# Antibody Fv design against a bacterial CDGSH iron-sulfur domain-containing protein

Target sequence: MPTTRITVQNNGSLRVEGDFEIADAEGRVFGLAGRTRVTLCRCGQSKDKPFCDSAHKTCGFDSVVIARDLPPPAPKPAPPVASPPVAPPTA

Starting Fv, with each chain numbered sequentially: VH: EVQLQQSGPELVKPGASVKVSCKASGYTFTDGLMYWVKQSHGKSLEWIGYIRPKKDEASYNQKFKGKATLTVDKSSSTAFMHLNSLTSEDSAVYYCARYMTDDDGRSIYWGQGTSVTVSS VL: DIVLTQSPASLAVSLGQRATISCKASQSLDKGVYDDLNWYQQKPGQPPKLLIYAGSMRGSAIPARFSGSGSGTDFTLNIHPVQEEDAATYYCQQYHDEPATFGGGTKLEIK

Co-folded model of the target and the binder:
Amino acid sequence: MPTTRITVQNNGSLRVEGDFEIADAEGRVFGLAGRTRVTLCRCGQSKDKPFCDSAHKTCGFDSVVIARDLPPPAPKPAPPVASPPVAPPTA
Amino acid sequence: EVQLQQSGPELVKPGASVKVSCKASGYTFTDGLMYWVKQSHGKSLEWIGYIRPKKDEASYNQKFKGKATLTVDKSSSTAFMHLNSLTSEDSAVYYCARYMTDDDGRSIYWGQGTSVTVSS
Amino acid sequence: DIVLTQSPASLAVSLGQRATISCKASQSLDKGVYDDLNWYQQKPGQPPKLLIYAGSMRGSAIPARFSGSGSGTDFTLNIHPVQEEDAATYYCQQYHDEPATFGGGTKLEIK
């Protein structure tokens, strides 16, 4: 079992369960008051983002997601290779 | 201004059918959901179900499957609830309802109610 | 189905005092930060009016004297100070699981 599970609910929020942190853009961590489960907005209409306030039920949010394999990540560029020293030509 | 105007009262005999309409105005009809609610005299409320007008897609309380059918006519911005095989237990006031959210919070707009009376 | 049990069935409260109405759910309504519970006010001959959503959020244009509290399975609507226009029946309603269900109601009278 993973330490944290995120479930995409049809027509609804992301349910986050387990051992996790939520941080703002500056890296400051939300106090969760001991919660091991929260729901996060997917519809964009919550009045208290990122947390779900069930606005998806009032706005008629329509999103059904079926799990699939994601494509492989793009290849990373190779790190620069240090050039070996080149002996100068013997004049 | 958001308004939900329901059709008038119905007095019908057992075994008959009735179709209640709910005409919406003041918002984009295909946004969101339209809910239907039953309230028997002097009693609490029961959700019948809702419909997504954009997709013409309904979801029902299991108690009302087979009793109620929810539809919409997008061109007239009207939702409909059809009740079949009526019995005295179906006598109630029926409401259509729509949630709205604004900067001040959430609200619900209700139709005025349609009284359905089933008598022999 | 989630059963909501309201108490008391009726109460009489003097003007300016506090009315406290309880709603207990047969299952937790918690979805993390908020709870999937509404409170409604209904006067005779009228449709219900949304007072509180998400357990504790006031609906649009709802006066501050209405407050919702509680979490999980135990919820409370408080009205303080009670005014004459608050005489009505109050319902809780869950929307955590389909079908949405309502409590049996609490009738508030002003004495």
């Amino acid at each position: 079992m993973p330490t944290t599970r995120i479930t995409v609910q049809n027509n609804g929020s992301l349910r986050v369960e387990g051992d996790f942190e939520i941080a703002d853009a500056e890296g400051r961590v939300f106090g969760l008051a001991g919660r091991t489960r929260v729901t996060l907005c997917r519809c964009g209409q919550s009045k208290d983002k990122p947390f779900c306030d069930s606005a998806h039920k009032t706005c008629g949010f329509d999103s059904v997601v079926i799990a699939r394999d994601l494509p492989p990540p793009a290849p990373k560029p190779a790190p620069p290779v240090a050039s070996p020293p080149v002996a100068p030509p013997t004049a | 201004e958001v308004q939900l105007q329901q059709s008038g009262p119905e007095l019908v005999k057992p075994g008959a059918s009735v179709k209640v309409s709910c005409k919406a105005s003041g918002y984009t009809f295909t946004d969101g959901l339209m809910y239907w609610v039953k309230q028997s005299h002097g009693k609490s409320l029961e959700w019948i179900g809702y419909i997504r007008p954009k997709k013409d897609e309904a979801s029902y309380n299991q108690k009302f499957k087979g009793k109620a059918t929810l539809t919409v006519d997008k061109s007239s911005s009207t939702a409909f609830m059809h009740l079949n095989s009526l019995t005295s237990e179906d006598s109630a006031v029926y409401y259509c309802a729509r949630y709205m959210t604004d900067d001040d919070g959430r609200s619900i707009y209700w139709g005025q109610g349609t009284s359905v009376t089933v008598s022999s | 189905d989630i059963v909501l049990t309201q108490s008391p069935a009726s109460l009489a409260v003097s003007l300016g005092q506090r009315a406290t109405i309880s709603c207990k759910a047969s299952q937790s309504l918690d979805k993390g930060v908020y709870d999937d519970l509404n409170w409604y006010q209904q006067k005779p001959g009228q449709p219900p009016k949304l007072l509180i959503y998400a357990g504790s959020m006031r609906g649009s244009a709802i006066p501050a004297r209405f407050s919702g509290s509680g979490s999980g399975t135990d919820f409370t609507l408080n009205i303080h100070p009670v005014q004459e226009e608050d005489a009505a029946t109050y319902y809780c309603q869950q929307y955590h699981d389909e079908p949405a269900t309502f409590g049996g109601g609490t009738k508030l009278e002003i004495k």

All structures and binding outcomes here were computed, with none measured experimentally.

## Heavy-chain T101Y + light-chain Y34Q

Heavy-chain T101Y + light-chain Y34Q lowered computed binding. The edits enlarged a CDR-H3 side chain and removed a CDR-L1 ring. Neither the starting design nor the mutant settled into a reliable pose, so contacts could not explain the drop.

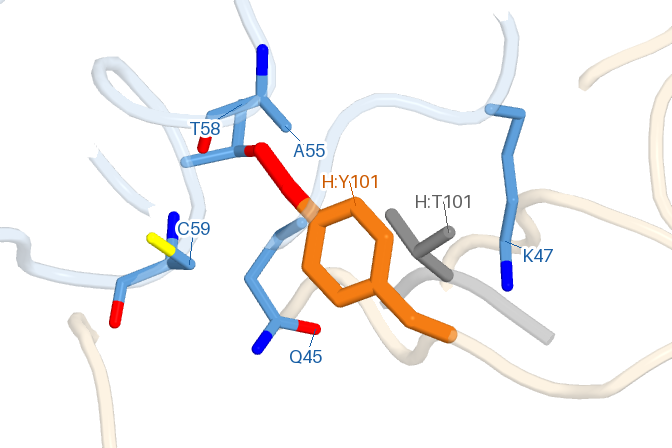
Heavy-chain T101Y near target Lys47, Ala55 and Thr58, with the old side chain gray, the new one orange and target residues blue. The close-ups each come from a single predicted structure, whose polar contacts are dashed; the text follows the consensus of the predictions, so the two can differ.

## Heavy-chain R106H + light-chain Y95Q

With heavy-chain R106H + light-chain Y95Q, computed binding stayed level. CDR-H3 gave up a long cationic side chain and CDR-L3 an aromatic one, but the pose remained uncertain and the starting design stayed the parent sequence.

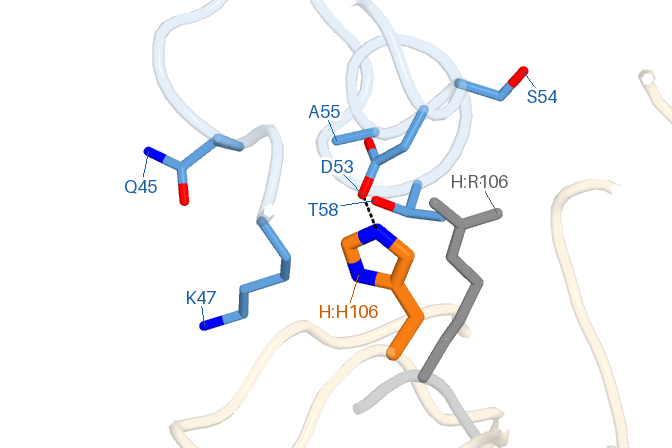
Heavy-chain R106H near target Asp53, Ser54 and Thr58.

## Light-chain K31M + Y95W

Computed binding went up with light-chain K31M + Y95W, and a defined pose emerged. In CDR-L1, Met31 formed backbone hydrogen bonds with target Thr39 and lay against target Asp53 and Ser54. In CDR-L3, Trp95 packed against target Lys57 and made a backbone hydrogen bond to it. The added nonpolar surface may have helped seat the loops, though neither edit was tested alone. This mutant became the parent sequence.

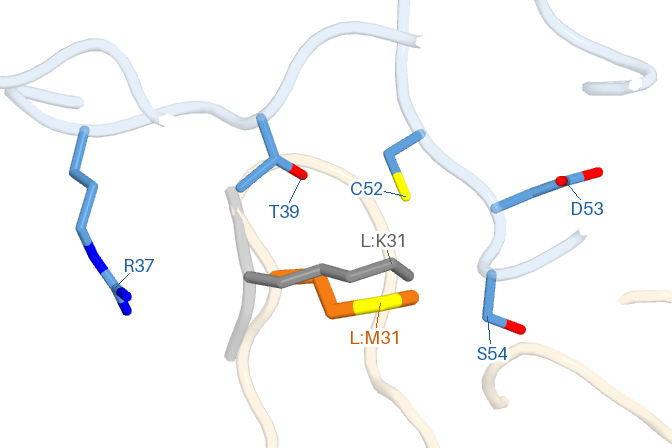
Light-chain K31M near target Thr39, Asp53 and Ser54.

## Heavy-chain G32L + D102E

Heavy-chain G32L + D102E brought computed binding down. Gly32 in CDR-H1 had grazed target Cys59 and Gly60, whereas leucine only brushed Cys59. In CDR-H3, Glu102 kept the aspartate's backbone hydrogen bond to target Lys47, and Asp103 gained one too. Heavy-chain Arg52 lost its packing against target Asp62, perhaps because the added bulk shifted the heavy chain.

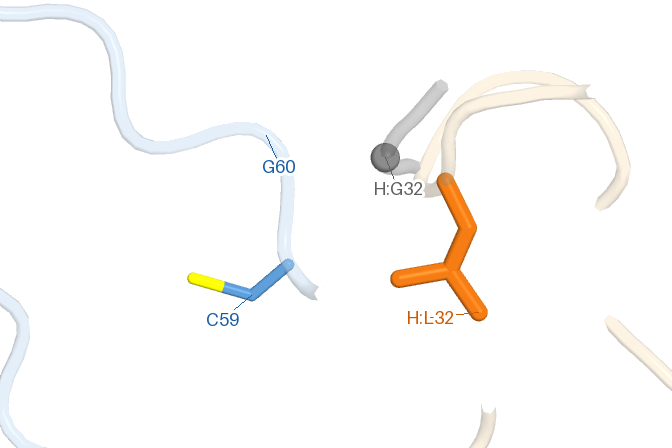
Heavy-chain G32L near target Cys59 and Gly60.

## Light-chain A100F

Light-chain A100F raised computed binding. Ala100 in CDR-L3 had made no lasting contact, but phenylalanine reached target Lys57, whose long aliphatic stem suits an aromatic ring. Packing against target Ser54 also passed from light-chain Met31 to Trp95. The edit was carried into the parent sequence.

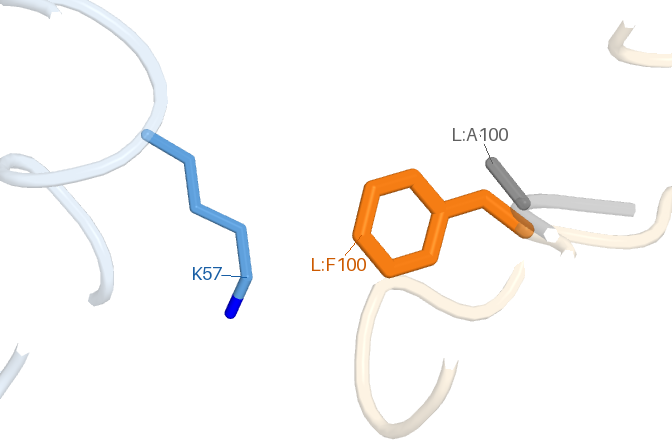
Light-chain A100F near target Lys57.

## Heavy-chain R52P + R106L

Computed binding fell sharply with heavy-chain R52P + R106L. Arg52 in CDR-H2 had hydrogen-bonded to the backbone of target Gly60 and packed against Asp62, while proline held no contact. Arg106 had made a salt bridge with target Asp53 and a hydrogen bond to its backbone, and had packed against Thr58. Leucine merely grazed Thr58. Heavy-chain Thr101 also lost its hydrogen bond to that threonine. Removing both arginines probably cost the heavy chain important polar anchors.

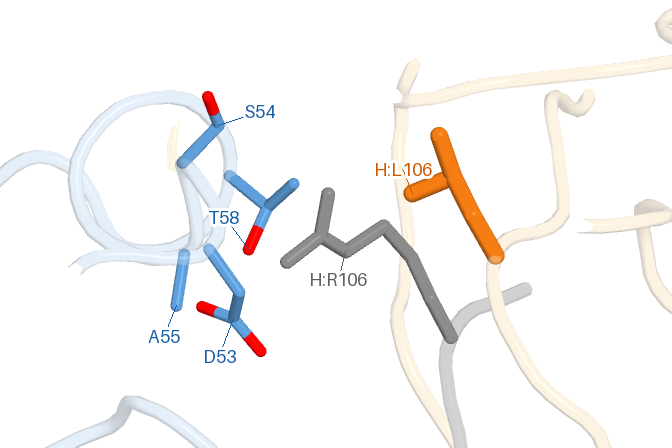
Heavy-chain R106L near target Asp53 and Thr58.

## Heavy-chain Y99F + R106L

Heavy-chain Y99F + R106L caused a large drop in computed binding. Both new CDR-H3 residues packed against target Thr58, as the old ones had. However, Arg106's bonds to target Asp53 were gone, and light-chain Phe100 came away from target Lys57. Nonpolar packing apparently could not replace the charge pair, although the missing tyrosine hydroxyl may also have mattered.

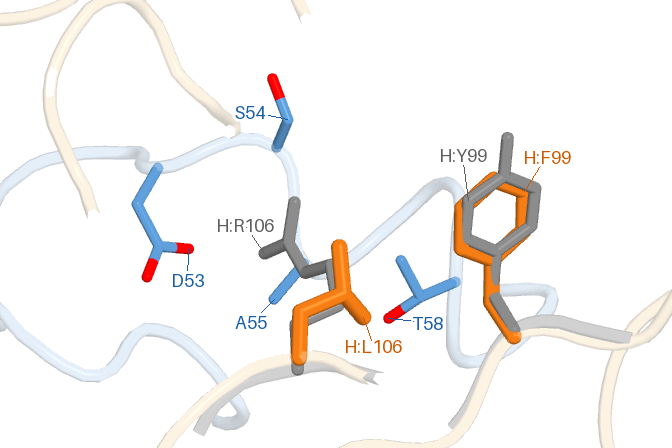
Heavy-chain R106L + Y99F near target Asp53 and Thr58.

## Heavy-chain G32F + light-chain Y34P

For heavy-chain G32F + light-chain Y34P, computed binding went far down. Light-chain Tyr34 had hydrogen-bonded to target Asp48 and packed against Asp48 and Asp53, but proline kept only the Asp53 contact. Heavy-chain Phe32 just skimmed target Thr58, and heavy-chain Arg52 again left target Asp62. New contacts, including a salt bridge from heavy-chain Asp103 to target Lys47, evidently did not compensate.

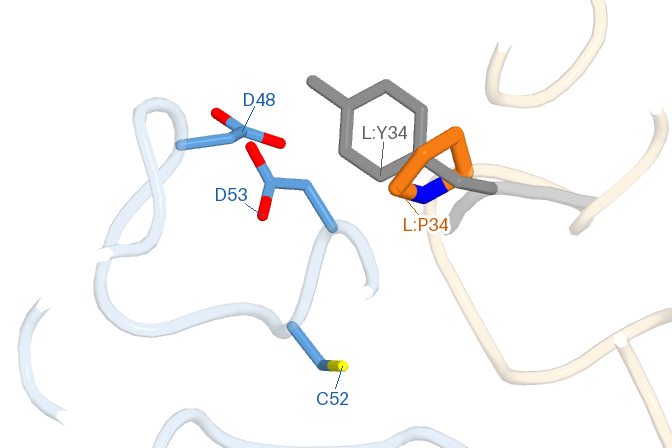
Light-chain Y34P near target Asp48 and Asp53.

## Light-chain F100W

Light-chain F100W reduced computed binding. Tryptophan packed against target Lys57 just as phenylalanine had, so the contacts left the decline unexplained. The larger ring may have fitted less well.

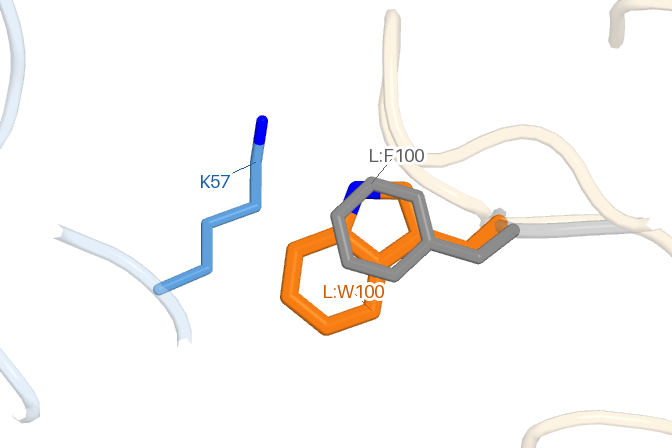
Light-chain F100W near target Lys57.

## Light-chain D36E + Y53F

Computed binding declined with light-chain D36E + Y53F. Glu36 in CDR-L1 preserved the aspartate's hydrogen bond to target Ser54 and its salt bridge with Lys57. In the framework, Tyr53 had lightly touched target Lys47 and Asp53, and phenylalanine brushed only Asp53. These small differences gave no clear cause.

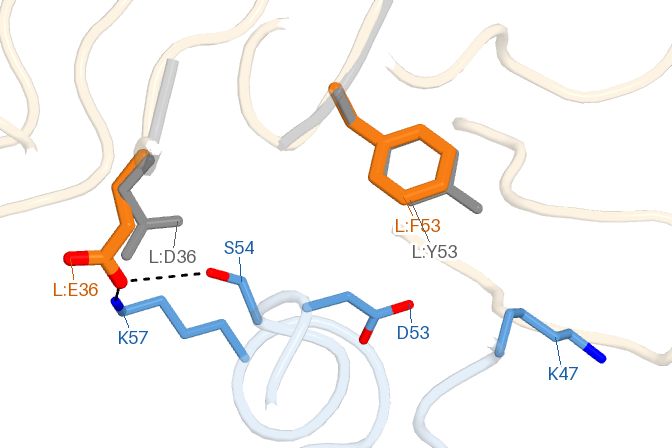
Light-chain D36E + Y53F near target Lys47, Asp53, Ser54 and Lys57.

## Heavy-chain G105S + light-chain F100D

Heavy-chain G105S + light-chain F100D sent computed binding down. Serine in CDR-H3 lost the glycine's faint contact with target Lys47. Light-chain Asp100 neither kept the packing against target Lys57 nor paired with its charge, and light-chain Asp36 lost its own salt bridge to that lysine. This suggested that light-chain position 100 was better used for packing than for a second acid.

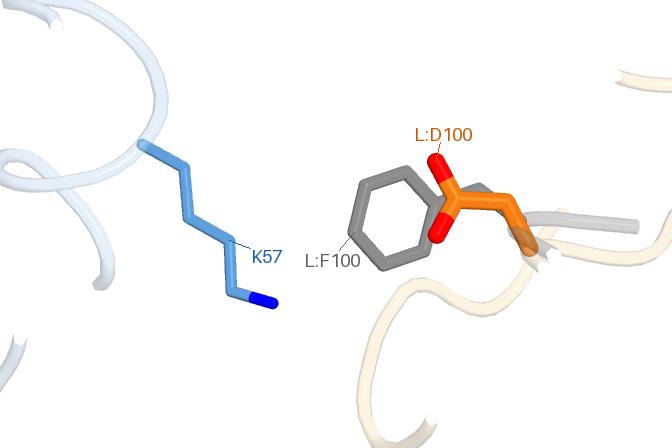
Light-chain F100D near target Lys57.

## Light-chain V33M + M57R

Light-chain V33M + M57R increased computed binding. Met33 in CDR-L1 packed against target Phe51 as valine had, possibly fitting the ring better with its longer, flexible side chain. In CDR-L2, Met57 had held no contact, while arginine lightly touched target Lys47, Asp48 and Asp53. Its charge may have suited the two acids, although no salt bridge appeared. Both edits entered the parent sequence, with their separate effects unknown.

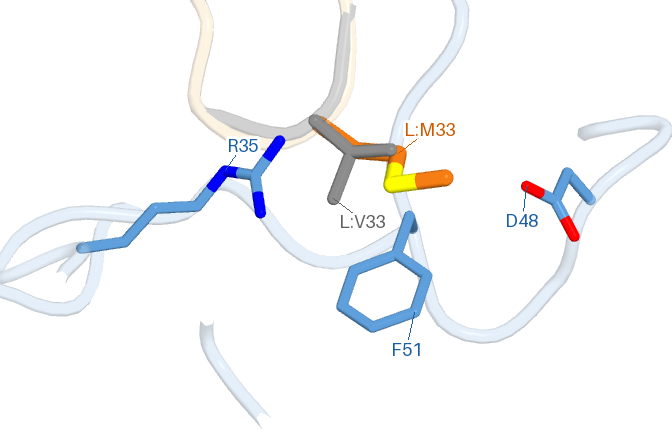
Light-chain V33M near target Arg35, Asp48 and Phe51.

## Light-chain Y34W + R57Y

With light-chain Y34W + R57Y, computed binding dropped steeply, and neither new residue could be placed reliably. The edits removed Tyr34's hydroxyl, a likely partner for target Asp48, and Arg57's charge near target Asp48 and Asp53. Bulky rings may have suited this acidic patch poorly, but the uncertain pose left that unconfirmed.

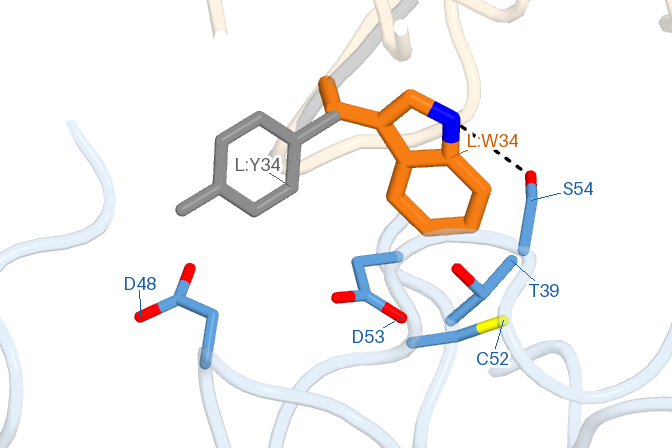
Light-chain Y34W near target Asp48 and Asp53.

## Heavy-chain M100F

Heavy-chain M100F left computed binding about where it was. Both side chains at this CDR-H3 position only grazed target Thr58. Heavy-chain Thr101 gained packing against target Ala55 without evident benefit, and the parent sequence kept methionine.

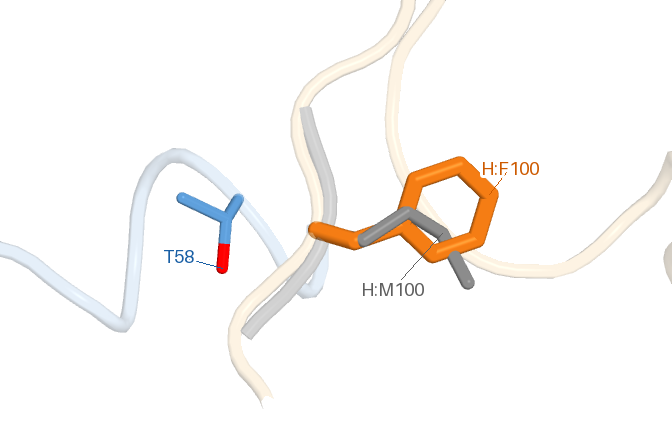
Heavy-chain M100F near target Thr58.

## Heavy-chain Y35G + T101I

A large fall in computed binding followed heavy-chain Y35G + T101I. Tyr35 in CDR-H1 had hydrogen-bonded to the backbone of target Lys57, which glycine did not reach. Ile101 packed against target Gln45, Ala55 and Thr58, but gave up the threonine's Lys47 contact and hydrogen bond to Thr58. Although heavy-chain Arg106 gained a bond to Thr58, light-chain Trp95 and Phe100 both lost packing. The two hydroxyl-bearing residues may have helped position the target's short helix.

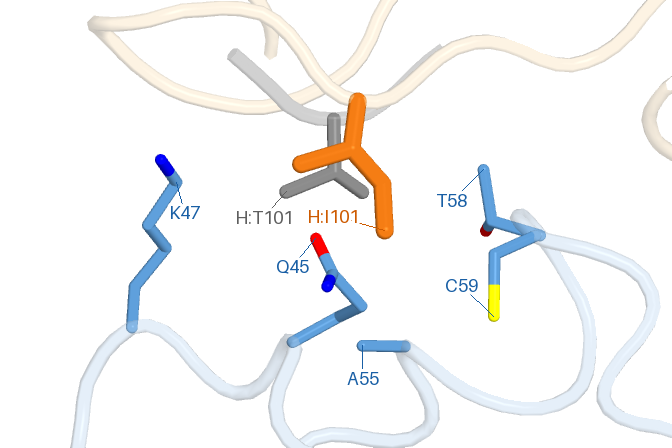
Heavy-chain T101I near target Gln45, Ala55 and Thr58.

## Heavy-chain D56G

Computed binding was essentially unchanged by heavy-chain D56G. Neither residue at this CDR-H2 position held contact with the target, which probably explained the tolerance. The edit was not kept.

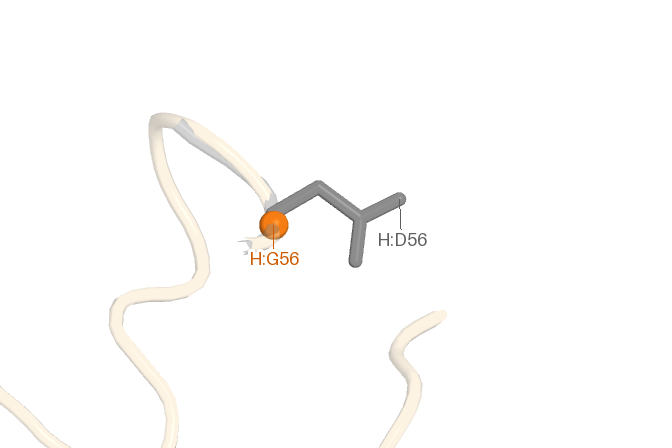
Heavy-chain D56G, with no target residue close enough to be drawn.

## Light-chain R57Q + F100L

Light-chain R57Q + F100L took computed binding down substantially. Glutamine lost the arginine's light contacts with target Lys47, Asp48 and Asp53, and leucine failed to hold target Lys57. Heavy-chain Thr101's hydrogen bond to target Thr58 gave way to one from Arg106, and light-chain Trp95 left target Ser54. The lost charge, the lost ring or both could have been responsible.

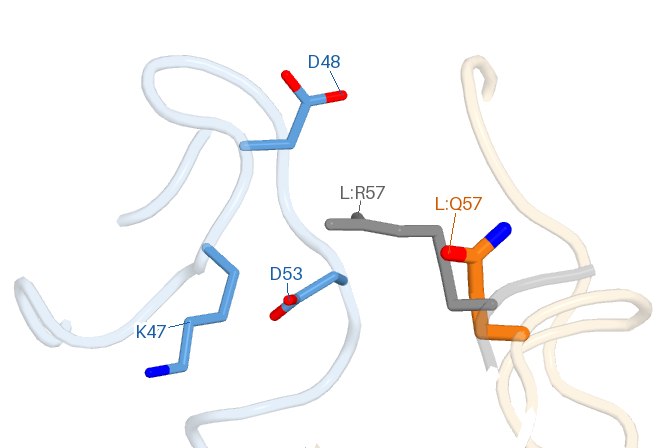
Light-chain R57Q near target Lys47, Asp48 and Asp53.

## Heavy-chain Y99N

Heavy-chain Y99N alone cut computed binding heavily. Asparagine still packed against target Thr58, but light-chain Trp95 lost target Ser54 and Thr58, and light-chain Phe100 lost target Lys57. Tyr99 therefore seemed to support the CDR-L3 contacts. The Phe100 contact had also vanished in the mutant carrying Y99F, so a ring alone might not be enough.

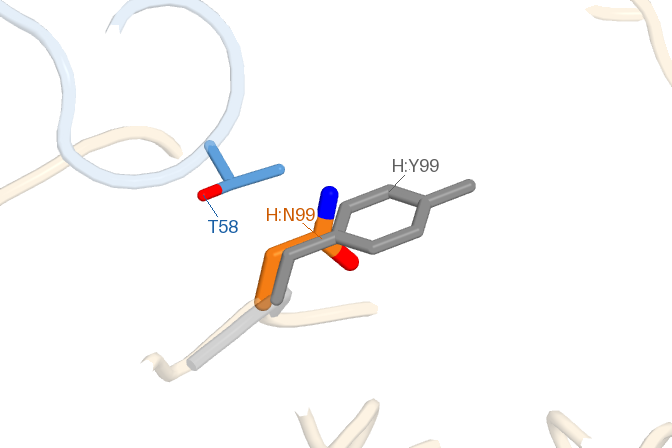
Heavy-chain Y99N near target Thr58.

## Final design

The best design carried light-chain K31M + V33M + M57R + Y95W + A100F with the original heavy chain. Its computed binding was far above that of the start, and its interface was predicted with moderate confidence.

Final sequences: VH: EVQLQQSGPELVKPGASVKVSCKASGYTFTDGLMYWVKQSHGKSLEWIGYIRPKKDEASYNQKFKGKATLTVDKSSSTAFMHLNSLTSEDSAVYYCARYMTDDDGRSIYWGQGTSVTVSS VL: DIVLTQSPASLAVSLGQRATISCKASQSLDMGMYDDLNWYQQKPGQPPKLLIYAGSRRGSAIPARFSGSGSGTDFTLNIHPVQEEDAATYYCQQWHDEPFTFGGGTKLEIK

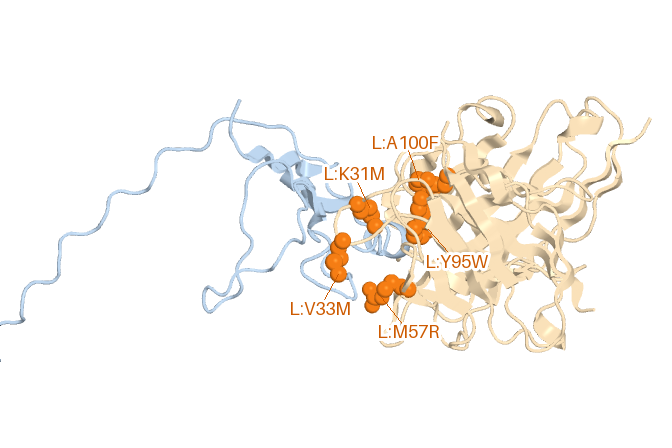
The final complex, with the target pale blue, the binder pale orange and side chains that differ from the start as orange spheres.

## What the predictions favored

The modelled interface centred on target Lys57 and Thr58. At Lys57, the predictions favored aromatic packing from light-chain Trp95 and Phe100, a short acid at light-chain Asp36, and a hydrogen bond from heavy-chain Tyr35 to the target backbone. Thr58 was met by packing from heavy-chain Tyr99 and a hydrogen bond from Thr101.

Around target Asp48 and Asp53, they favored hydrogen-bond donors and positive charge: light-chain Tyr34, heavy-chain Arg106 and, more tentatively, light-chain Arg57. Light-chain Met31 made backbone bonds with target Thr39, and Met33 gave target Phe51 a nonpolar partner. Heavy-chain Arg52 bonded to the backbone of target Gly60 and Phe61, while heavy-chain Lys55 and Asp103 paired with target Asp62 and Lys47, respectively.

The predictions argued against replacing heavy-chain Tyr99 with asparagine or enlarging light-chain Phe100 to tryptophan. On the weaker evidence of paired edits, they also disfavored bulk at heavy-chain Gly32, losing light-chain Tyr34 or the Phe100 ring, and trading the arginines or hydroxyl-bearing contact residues for nonpolar ones.